# Designing a minibinder for a Bacillus coahuilensis SHSP domain-containing protein

Target: MNVPEDQNHLGRWESVLKGLLLDPFTNYLDEQLFRIDLYDTTDKYIIEVLTENLDIDEIEITKEGKLLAIQLKILGEASVRLRKVPFPFDLKFHQVEAIKYRHWFEISINKEAIKSNVNQFNIRIQGE

Starting binder: GFASPYSISESLARDYARLFLEIIREYAPGEELFDYFRSMSEEELTEFVLRFVRKYGLAAFLELLVFIIEKYKR

In silico complex, binder last:
Amino acid sequence: MNVPEDQNHLGRWESVLKGLLLDPFTNYLDEQLFRIDLYDTTDKYIIEVLTENLDIDEIEITKEGKLLAIQLKILGEASVRLRKVPFPFDLKFHQVEAIKYRHWFEISINKEAIKSNVNQFNIRIQGE
Amino acid sequence: GFASPYSISESLARDYARLFLEIIREYAPGEELFDYFRSMSEEELTEFVLRFVRKYGLAAFLELLVFIIEKYKR
């Protein structure tokens, strides 16, 4: 791709950052893994994971510092599908809950820090 | 659920703009590539995040952040 000579400064930096994402691994994740959406409410961040057309055996959600690792074990696949979502805090101090629905599951992350680190480091949800 | 992968709220974009700057400062403090972003106001960086997500999608922005953390965590 040739960068137009008259591209503005913001567009130029978008091109540089896109170049960082042209690692085949990054493009592979978008097309080969699973789709997520992220939004917030006053007190929580919400991740929705689309599971339609996936034969989920198990879902495992793990806190890794600021990264929330979401692992899907798909029936018939030898490798798990893994995505990580960063947050603006260390997850060990924040409550994480997960609820499975028919075609997606929802992960909620409480914005308020708890007073101790007694939280579980992972959550496992069985598929149907 | 999944209304659009290319749209996020301004409040979410602001939170993730702050996170982007924090990650750059923590993991890539000497990288000249990111000097441009270090000079941005929070409002400018929030607008960049909104524009980036509008153009490339939320997933691409989240993967950019993870990429920086994992590339520079040494």
């Amino acid at each position: 791709m040739n960068v137009p000579e008259d591209q503005n400064h913001l567009g130029r930096w978008e091109s540089v950052l896109k170049g960082l994402l042209l690692d085949p691994f990054t493009n592979y994740l978008d097309e080969q893994l699973f789709r997520i959406d992220l939004y917030d409410t006053t007190d929580k961040y919400i991740i929705e994971v689309l599971t339609e057309n996936l034969d989920i055996d198990e879902i495992e959600i793990t806190k890794e510092g600021k990264l929330l690792a979401i692992q899907l074990k798909i029936l018939g696949e030898a490798s798990v599908r893994l995505r990580k979502v960063p947050f603006p805090f260390d997850l060990k101090f924040h409550q994480v809950e997960a609820i499975k629905y028919r075609h997606w599951f929802e992960i909620s992350i409480n914005k308020e820090a708890i007073k101790s680190n007694v939280n579980q480091f992972n959550i496992r949800i069985q598929g149907e | 659920g999944f209304a659009s992968p290319y749209s996020i709220s301004e409040s979410l974009a602001r939170d993730y703009a702050r996170l982007f700057l924090e990650i750059i400062r923590e993991y890539a403090p000497g990288e000249e590539l990111f000097d441009y972003f270090r000079s941005m106001s929070e409002e400018e960086l929030t607008e960049f995040v909104l524009r980036f997500v509008r153009k490339y999608g939320l997933a691409a922005f989240l993967e950019l952040l993870v990429f920086i953390i994992e590339k520079y965590k040494r």

All structures and changes in binding described here come from computation, not measurement.

## E63->S

What does E63->S do to the starting binder? Computed binding goes up. In helix 4, a salt bridge to target R83 gives way to light contact with target F25 and L29, so a small side chain may fit better here. This variant becomes the reference, the best design so far, on which later substitutions are made.

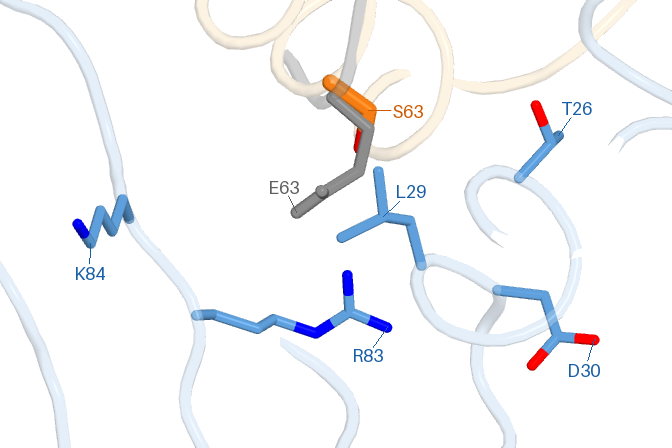
E63->S near target T26, L29, D30, R83 and K84, with the old side chain gray, the new one orange and target residues blue. Each close-up shows one of several predicted models, with close polar atoms joined by dashes; the discussion ignores those that don't recur across predictions.

## S63->I

How does S63->I compare? It ranks lower. Isoleucine only grazes target R83, and the binder repositions. Its branched bulk may crowd a spot where serine fits, and serine stays.

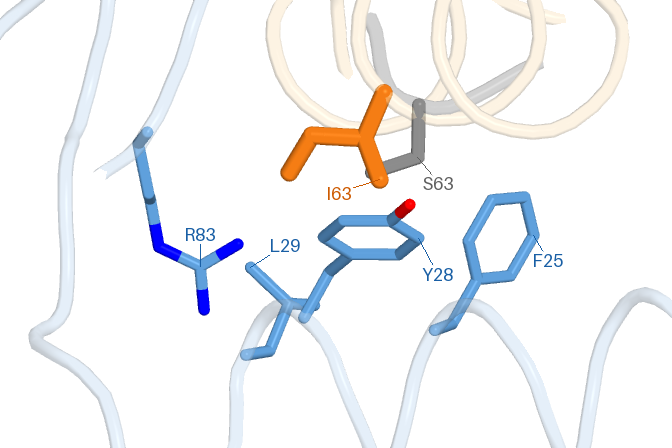
S63->I beside target F25, Y28, L29 and R83.

## P5->N, Y36->K, L62->D

What follows from P5->N, Y36->K and L62->D? The modelled interface deteriorates sharply. Binder position 5 leaves target R35, position 36 keeps W13 but loses target H9 and R12, and position 62 loses target P86. Placing charges against nonpolar surface may be costly, though no substitution is isolated.

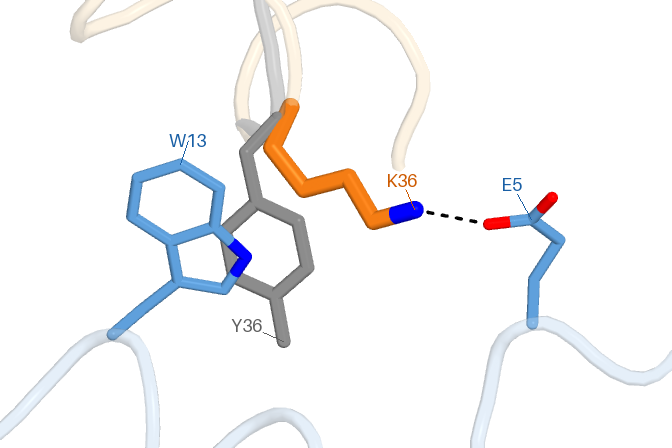
Y36->K near target E5 and W13, with the old binder laid onto the new pose.

## D15->Q, L19->F, F37->K

How does the binder fare with D15->Q, L19->F and F37->K? It is predicted to bind worse. In helix 1, glutamine replaces a likely repulsion from target D40 with a hydrogen bond, but loses the one to target Y45. Binder F19 keeps target P88 while losing P86 and F87, and binder K37 still meets target W13. The lost contacts may outweigh the charge relief.

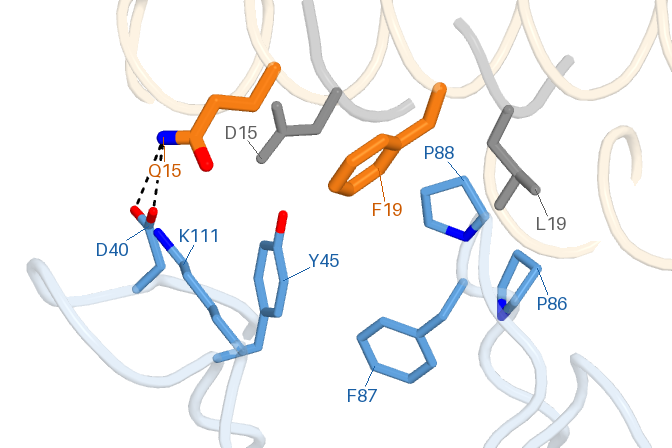
L19->F and D15->Q with target D40, Y45, P86, F87, P88 and K111.

## P5->Q, Y16->P

What happens with P5->Q and Y16->P? The variant ranks far lower, and its placement on the target is unreliable. In the reference, binder Y16 rests against target L38 and P86 and hydrogen-bonds to the P86 backbone. Proline cannot donate that bond and may distort helix 1, although the loop substitution could also contribute.

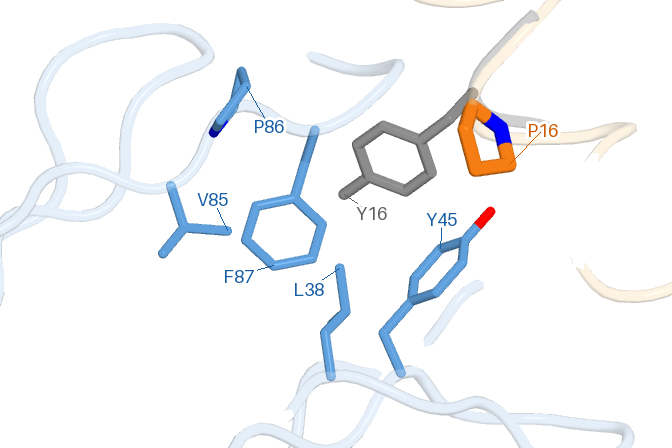
Y16->P laid onto the earlier pose, near target L38, Y45, V85, P86 and F87.

## E70->R

What is the effect of E70->R? Computed binding drops steeply. The helix 4 salt bridge to target K84 disappears, arginine finds no lasting partner, and the binder moves. A positive charge probably suits this lysine-bearing surface poorly.

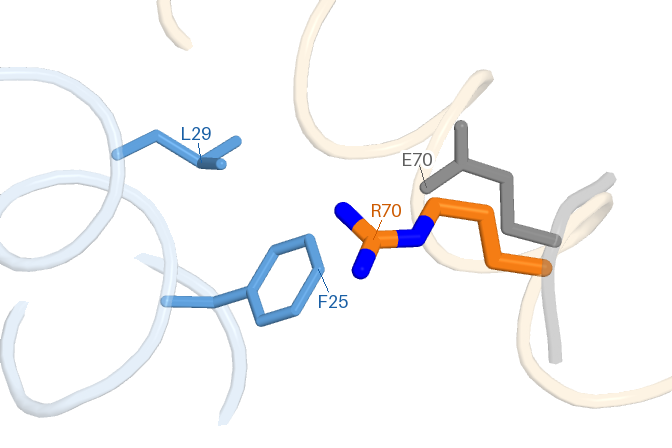
E70->R with target F25 and L29, the old binder laid onto the new pose.

## P5->S, K55->V

Do P5->S and K55->V change the ranking? It stays about level, and the reference is retained. Serine only brushes target R35 and D37, while valine in helix 3 gives up a salt bridge to target E14 and grazes target L10. Neither original contact appears essential.

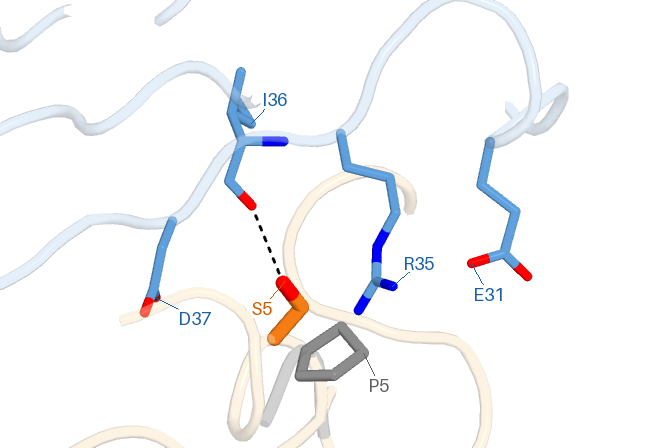
P5->S beside target E31, R35, I36 and D37.

## Y16->I, S63->Y, I69->F

Where do Y16->I, S63->Y and I69->F leave the design? It ranks much lower, with no dependable binding arrangement. Isoleucine cannot make tyrosine's hydrogen bond to target P86, and large rings replace side chains that only skimmed target F25, L29 and L67. The lost bond or crowding could be responsible.

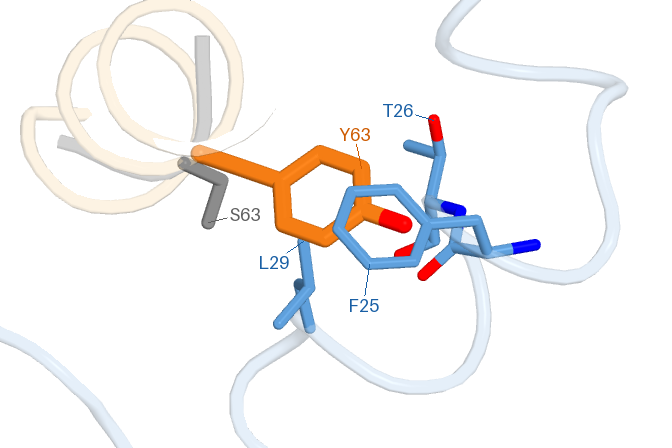
S63->Y laid onto the earlier pose, near target F25, T26 and L29.

## A3->V, L64->K, E70->K

What comes of A3->V, L64->K and E70->K? Predicted binding is far worse. As the binder shifts, its V3 reaches target Y39 and T41, and its K64 meets target L20 and L21, hydrogen-bonding to the L20 backbone. The bridge to target K84 is lost again, so charge reversal at binder position 70 is a plausible cause.

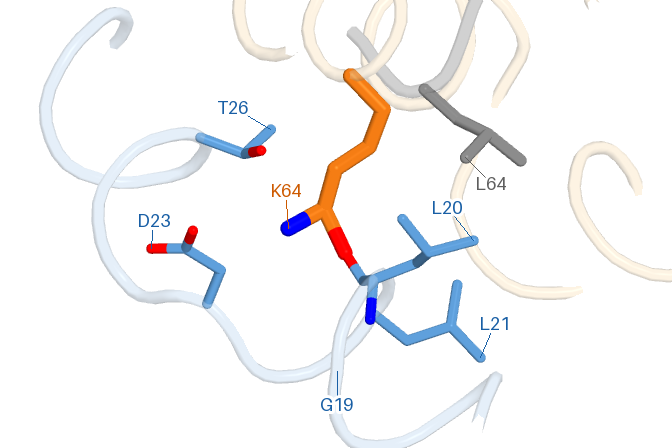
L64->K among target G19, L20, L21, D23 and T26.

## A3->D, S11->Y, Y16->F

How do A3->D, S11->Y and Y16->F perform? The modelled interface deteriorates greatly. Binder positions 3 and 11 lose touch with target D37 and D40, respectively. Phenylalanine, lacking tyrosine's hydroxyl, loses the bond to target P86 and lies against target Y45 and P88 in an altered pose. The hydroxyl may matter, but it is not tested alone.

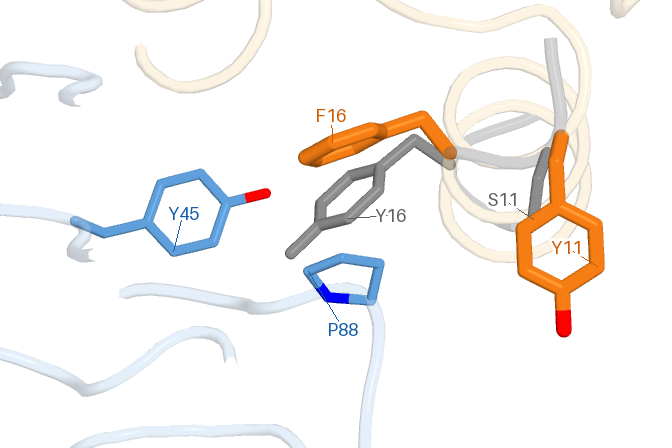
Y16->F and S11->Y with target Y45 and P88, the old binder laid onto the new pose.

## E22->L

What does E22->L do? Computed binding falls sharply. Helix 1 loses its salt bridge to target K66, and leucine offers no stable contact in return. Binder Y16 also stops resting against target P86, suggesting that the glutamate helps position the helix in this reference.

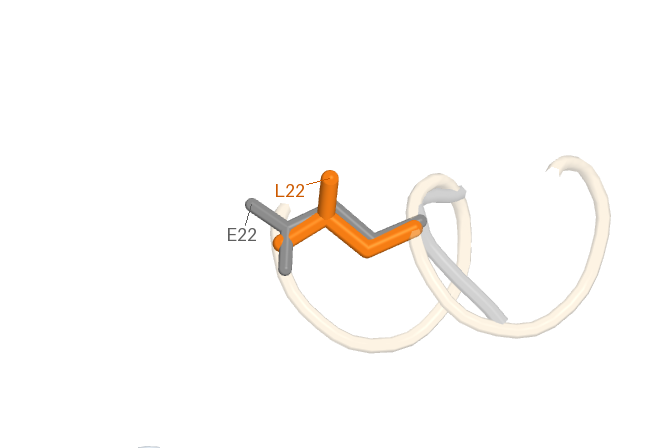
E22->L, with the old binder laid onto the new pose and no target residue close enough to draw.

## P5->N, L65->M

How does the pair P5->N and L65->M rank? It ranks far lower. Asparagine leaves target R35 and skims I36 and D37, while methionine in helix 4 keeps leucine's contact with target P86. These small differences do not explain so large a decline.

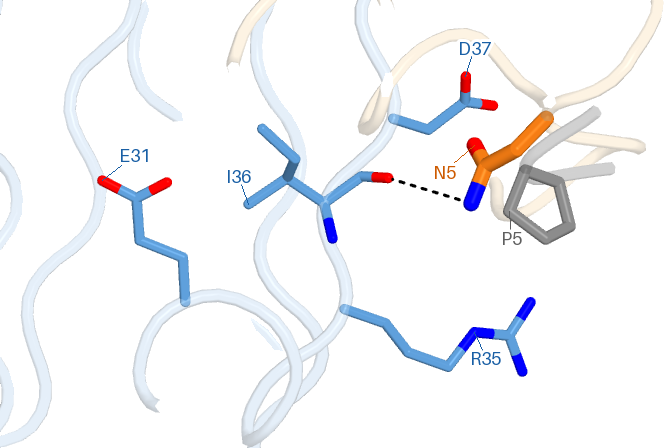
P5->N near target E31, R35, I36 and D37.

## K55->E, L62->Q, L64->P

What results from K55->E, L62->Q and L64->P? Computed binding goes down. The binder moves and loses its bridge to target E14. Its Q62 keeps target P86 but loses L38, while its P64 gains target L17 and L21. A polar group on nonpolar surface, or proline strain within helix 4, may offset that gain.

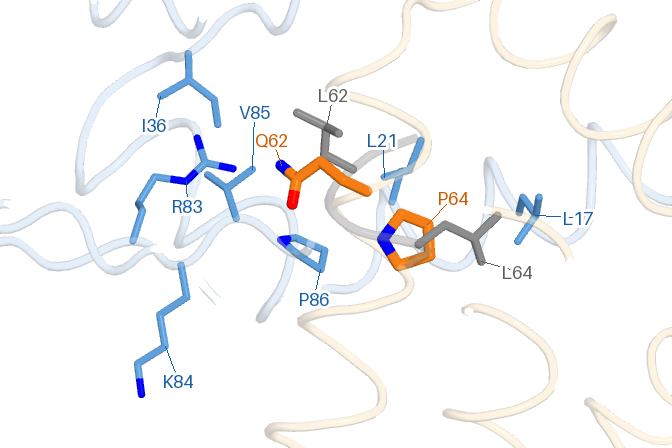
L62->Q and L64->P with target L17, L21, I36, R83, K84, V85 and P86.

## F37->I, L62->P

What happens with F37->I and L62->P? The modelled interface improves, and this variant becomes the reference. Isoleucine in helix 2 leaves target W13 and grazes L17, while proline trades target L38 for V85 and keeps P86. In the new pose, binder S9 hydrogen-bonds to target D40, and binder L12 and L58 reach target P88 and Y39, respectively. Unlike aspartate or glutamine, proline keeps position 62 nonpolar, which may suit this strand, but either substitution could drive the gain.

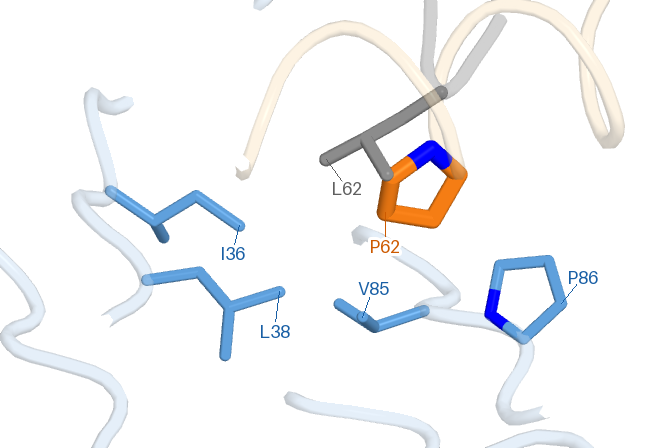
L62->P against target I36, L38, V85 and P86.

## A3->V, L50->F, K55->R

How do A3->V, L50->F and K55->R fare? The variant is predicted to bind better and takes over as the reference. Valine in the binder's opening loop settles against target Y39 and T41, which alanine only brushed. Neither helix 3 position holds a target contact before or after. Binder A59 and A60 gain target L38 and F25, respectively, although the bridge to target K66 disappears. Closer nonpolar contact may explain the gain, but valine also appeared in a lower-ranked variant and cannot take sole credit.

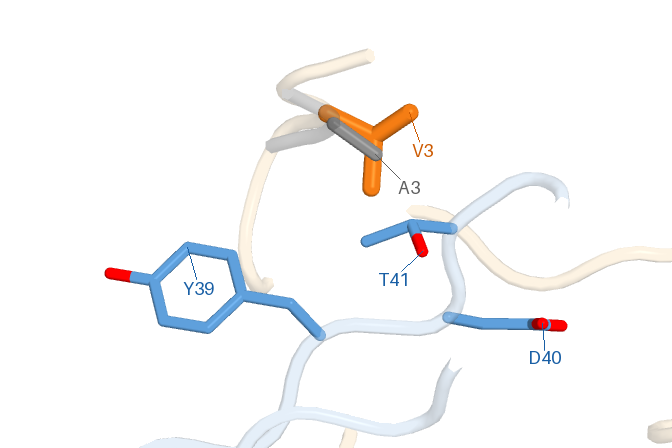
A3->V beside target Y39, D40 and T41.

## P5->Y, L64->I, F67->Y

What do P5->Y, L64->I and F67->Y bring? Computed binding goes down a long way. The binder shifts, and its position 5 moves from target Y39 to D37. In helix 4, position 64 loses target F25, and position 67 loses target L21, P24 and Y28, keeping F25 and gaining D23. A looser hold on this hydrophobic helix is a likely reason.

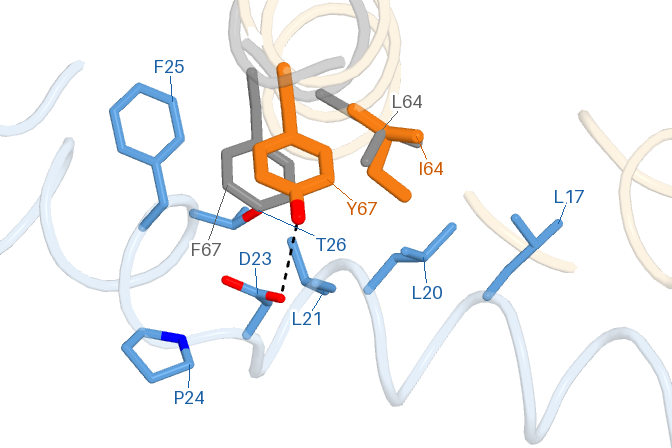
F67->Y and L64->I with target L17, L20, L21, D23, P24, F25 and T26.

## S9->K

How does S9->K affect the modelled interface? It deteriorates. Lysine in the binder's loop keeps the backbone hydrogen bond to target D40 and lies along D40 and T41, but loses serine's side-chain bond. Despite lysine's complementary charge, a short hydrogen-bond donor seems to fit better.

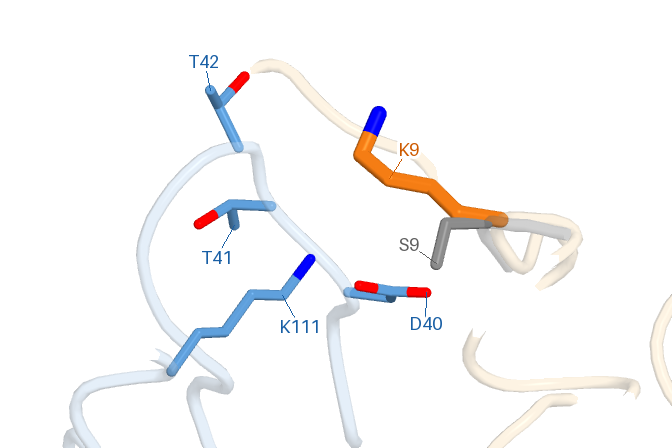
S9->K near target D40, T41, T42 and K111.

## Y56->M

What follows from Y56->M? The variant ranks lower. Tyrosine in helix 3 only skims target L22 and T26, yet with methionine the binder moves, and its L33 loses target W13 and L17. The ring may support the pose indirectly.

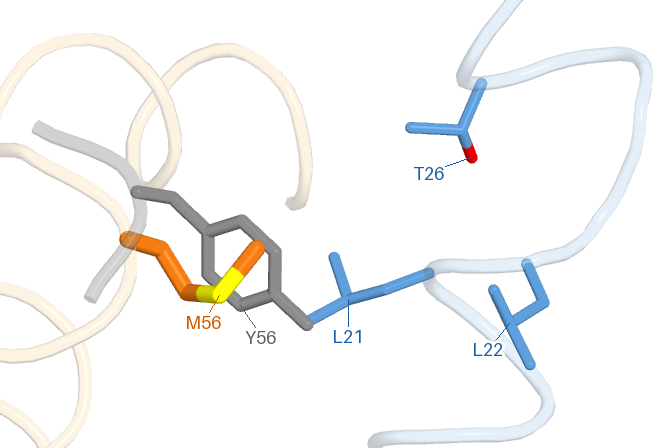
Y56->M near target L21, L22 and T26.

## What this target wants from a binder

The best design carries A3->V, F37->I, L50->F, K55->R, L62->P and E63->S. It ranks far above the start, and its interface is predicted with confidence.

Final binder: GFVSPYSISESLARDYARLFLEIIREYAPGEELFDYIRSMSEEELTEFVFRFVRRYGLAAFPSLLVFIIEKYKR

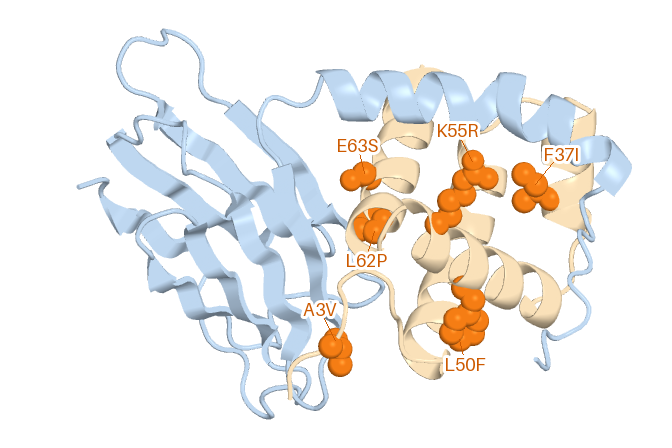
The final complex, with the target pale blue, the binder pale orange and side chains that differ from the start as orange spheres.

The predictions favor nonpolar cover on two target surfaces. Binder L33, Y36, F52, L64 and F67 supply aliphatic and aromatic side chains to the helical stretch from W13 to Y28. Binder V3, L12, L58, P62 and V66 lie on the strands and loops around target Y39 and P86.

They also favor a few well-placed hydrogen bonds: binder S9 to target D40, binder S63 to target R83, and binder Y16 to the target P86 backbone. Every replacement of Y16 ranks far lower, though always alongside other substitutions.

The computed results argue against bulk at binder position 63, lysine at 9, methionine at 56 and, less directly, polar side chains at 62. They also discourage positive charge at 70 and leucine at 22, although both were tested on an earlier reference and neither glutamate's salt bridge persists in the final model.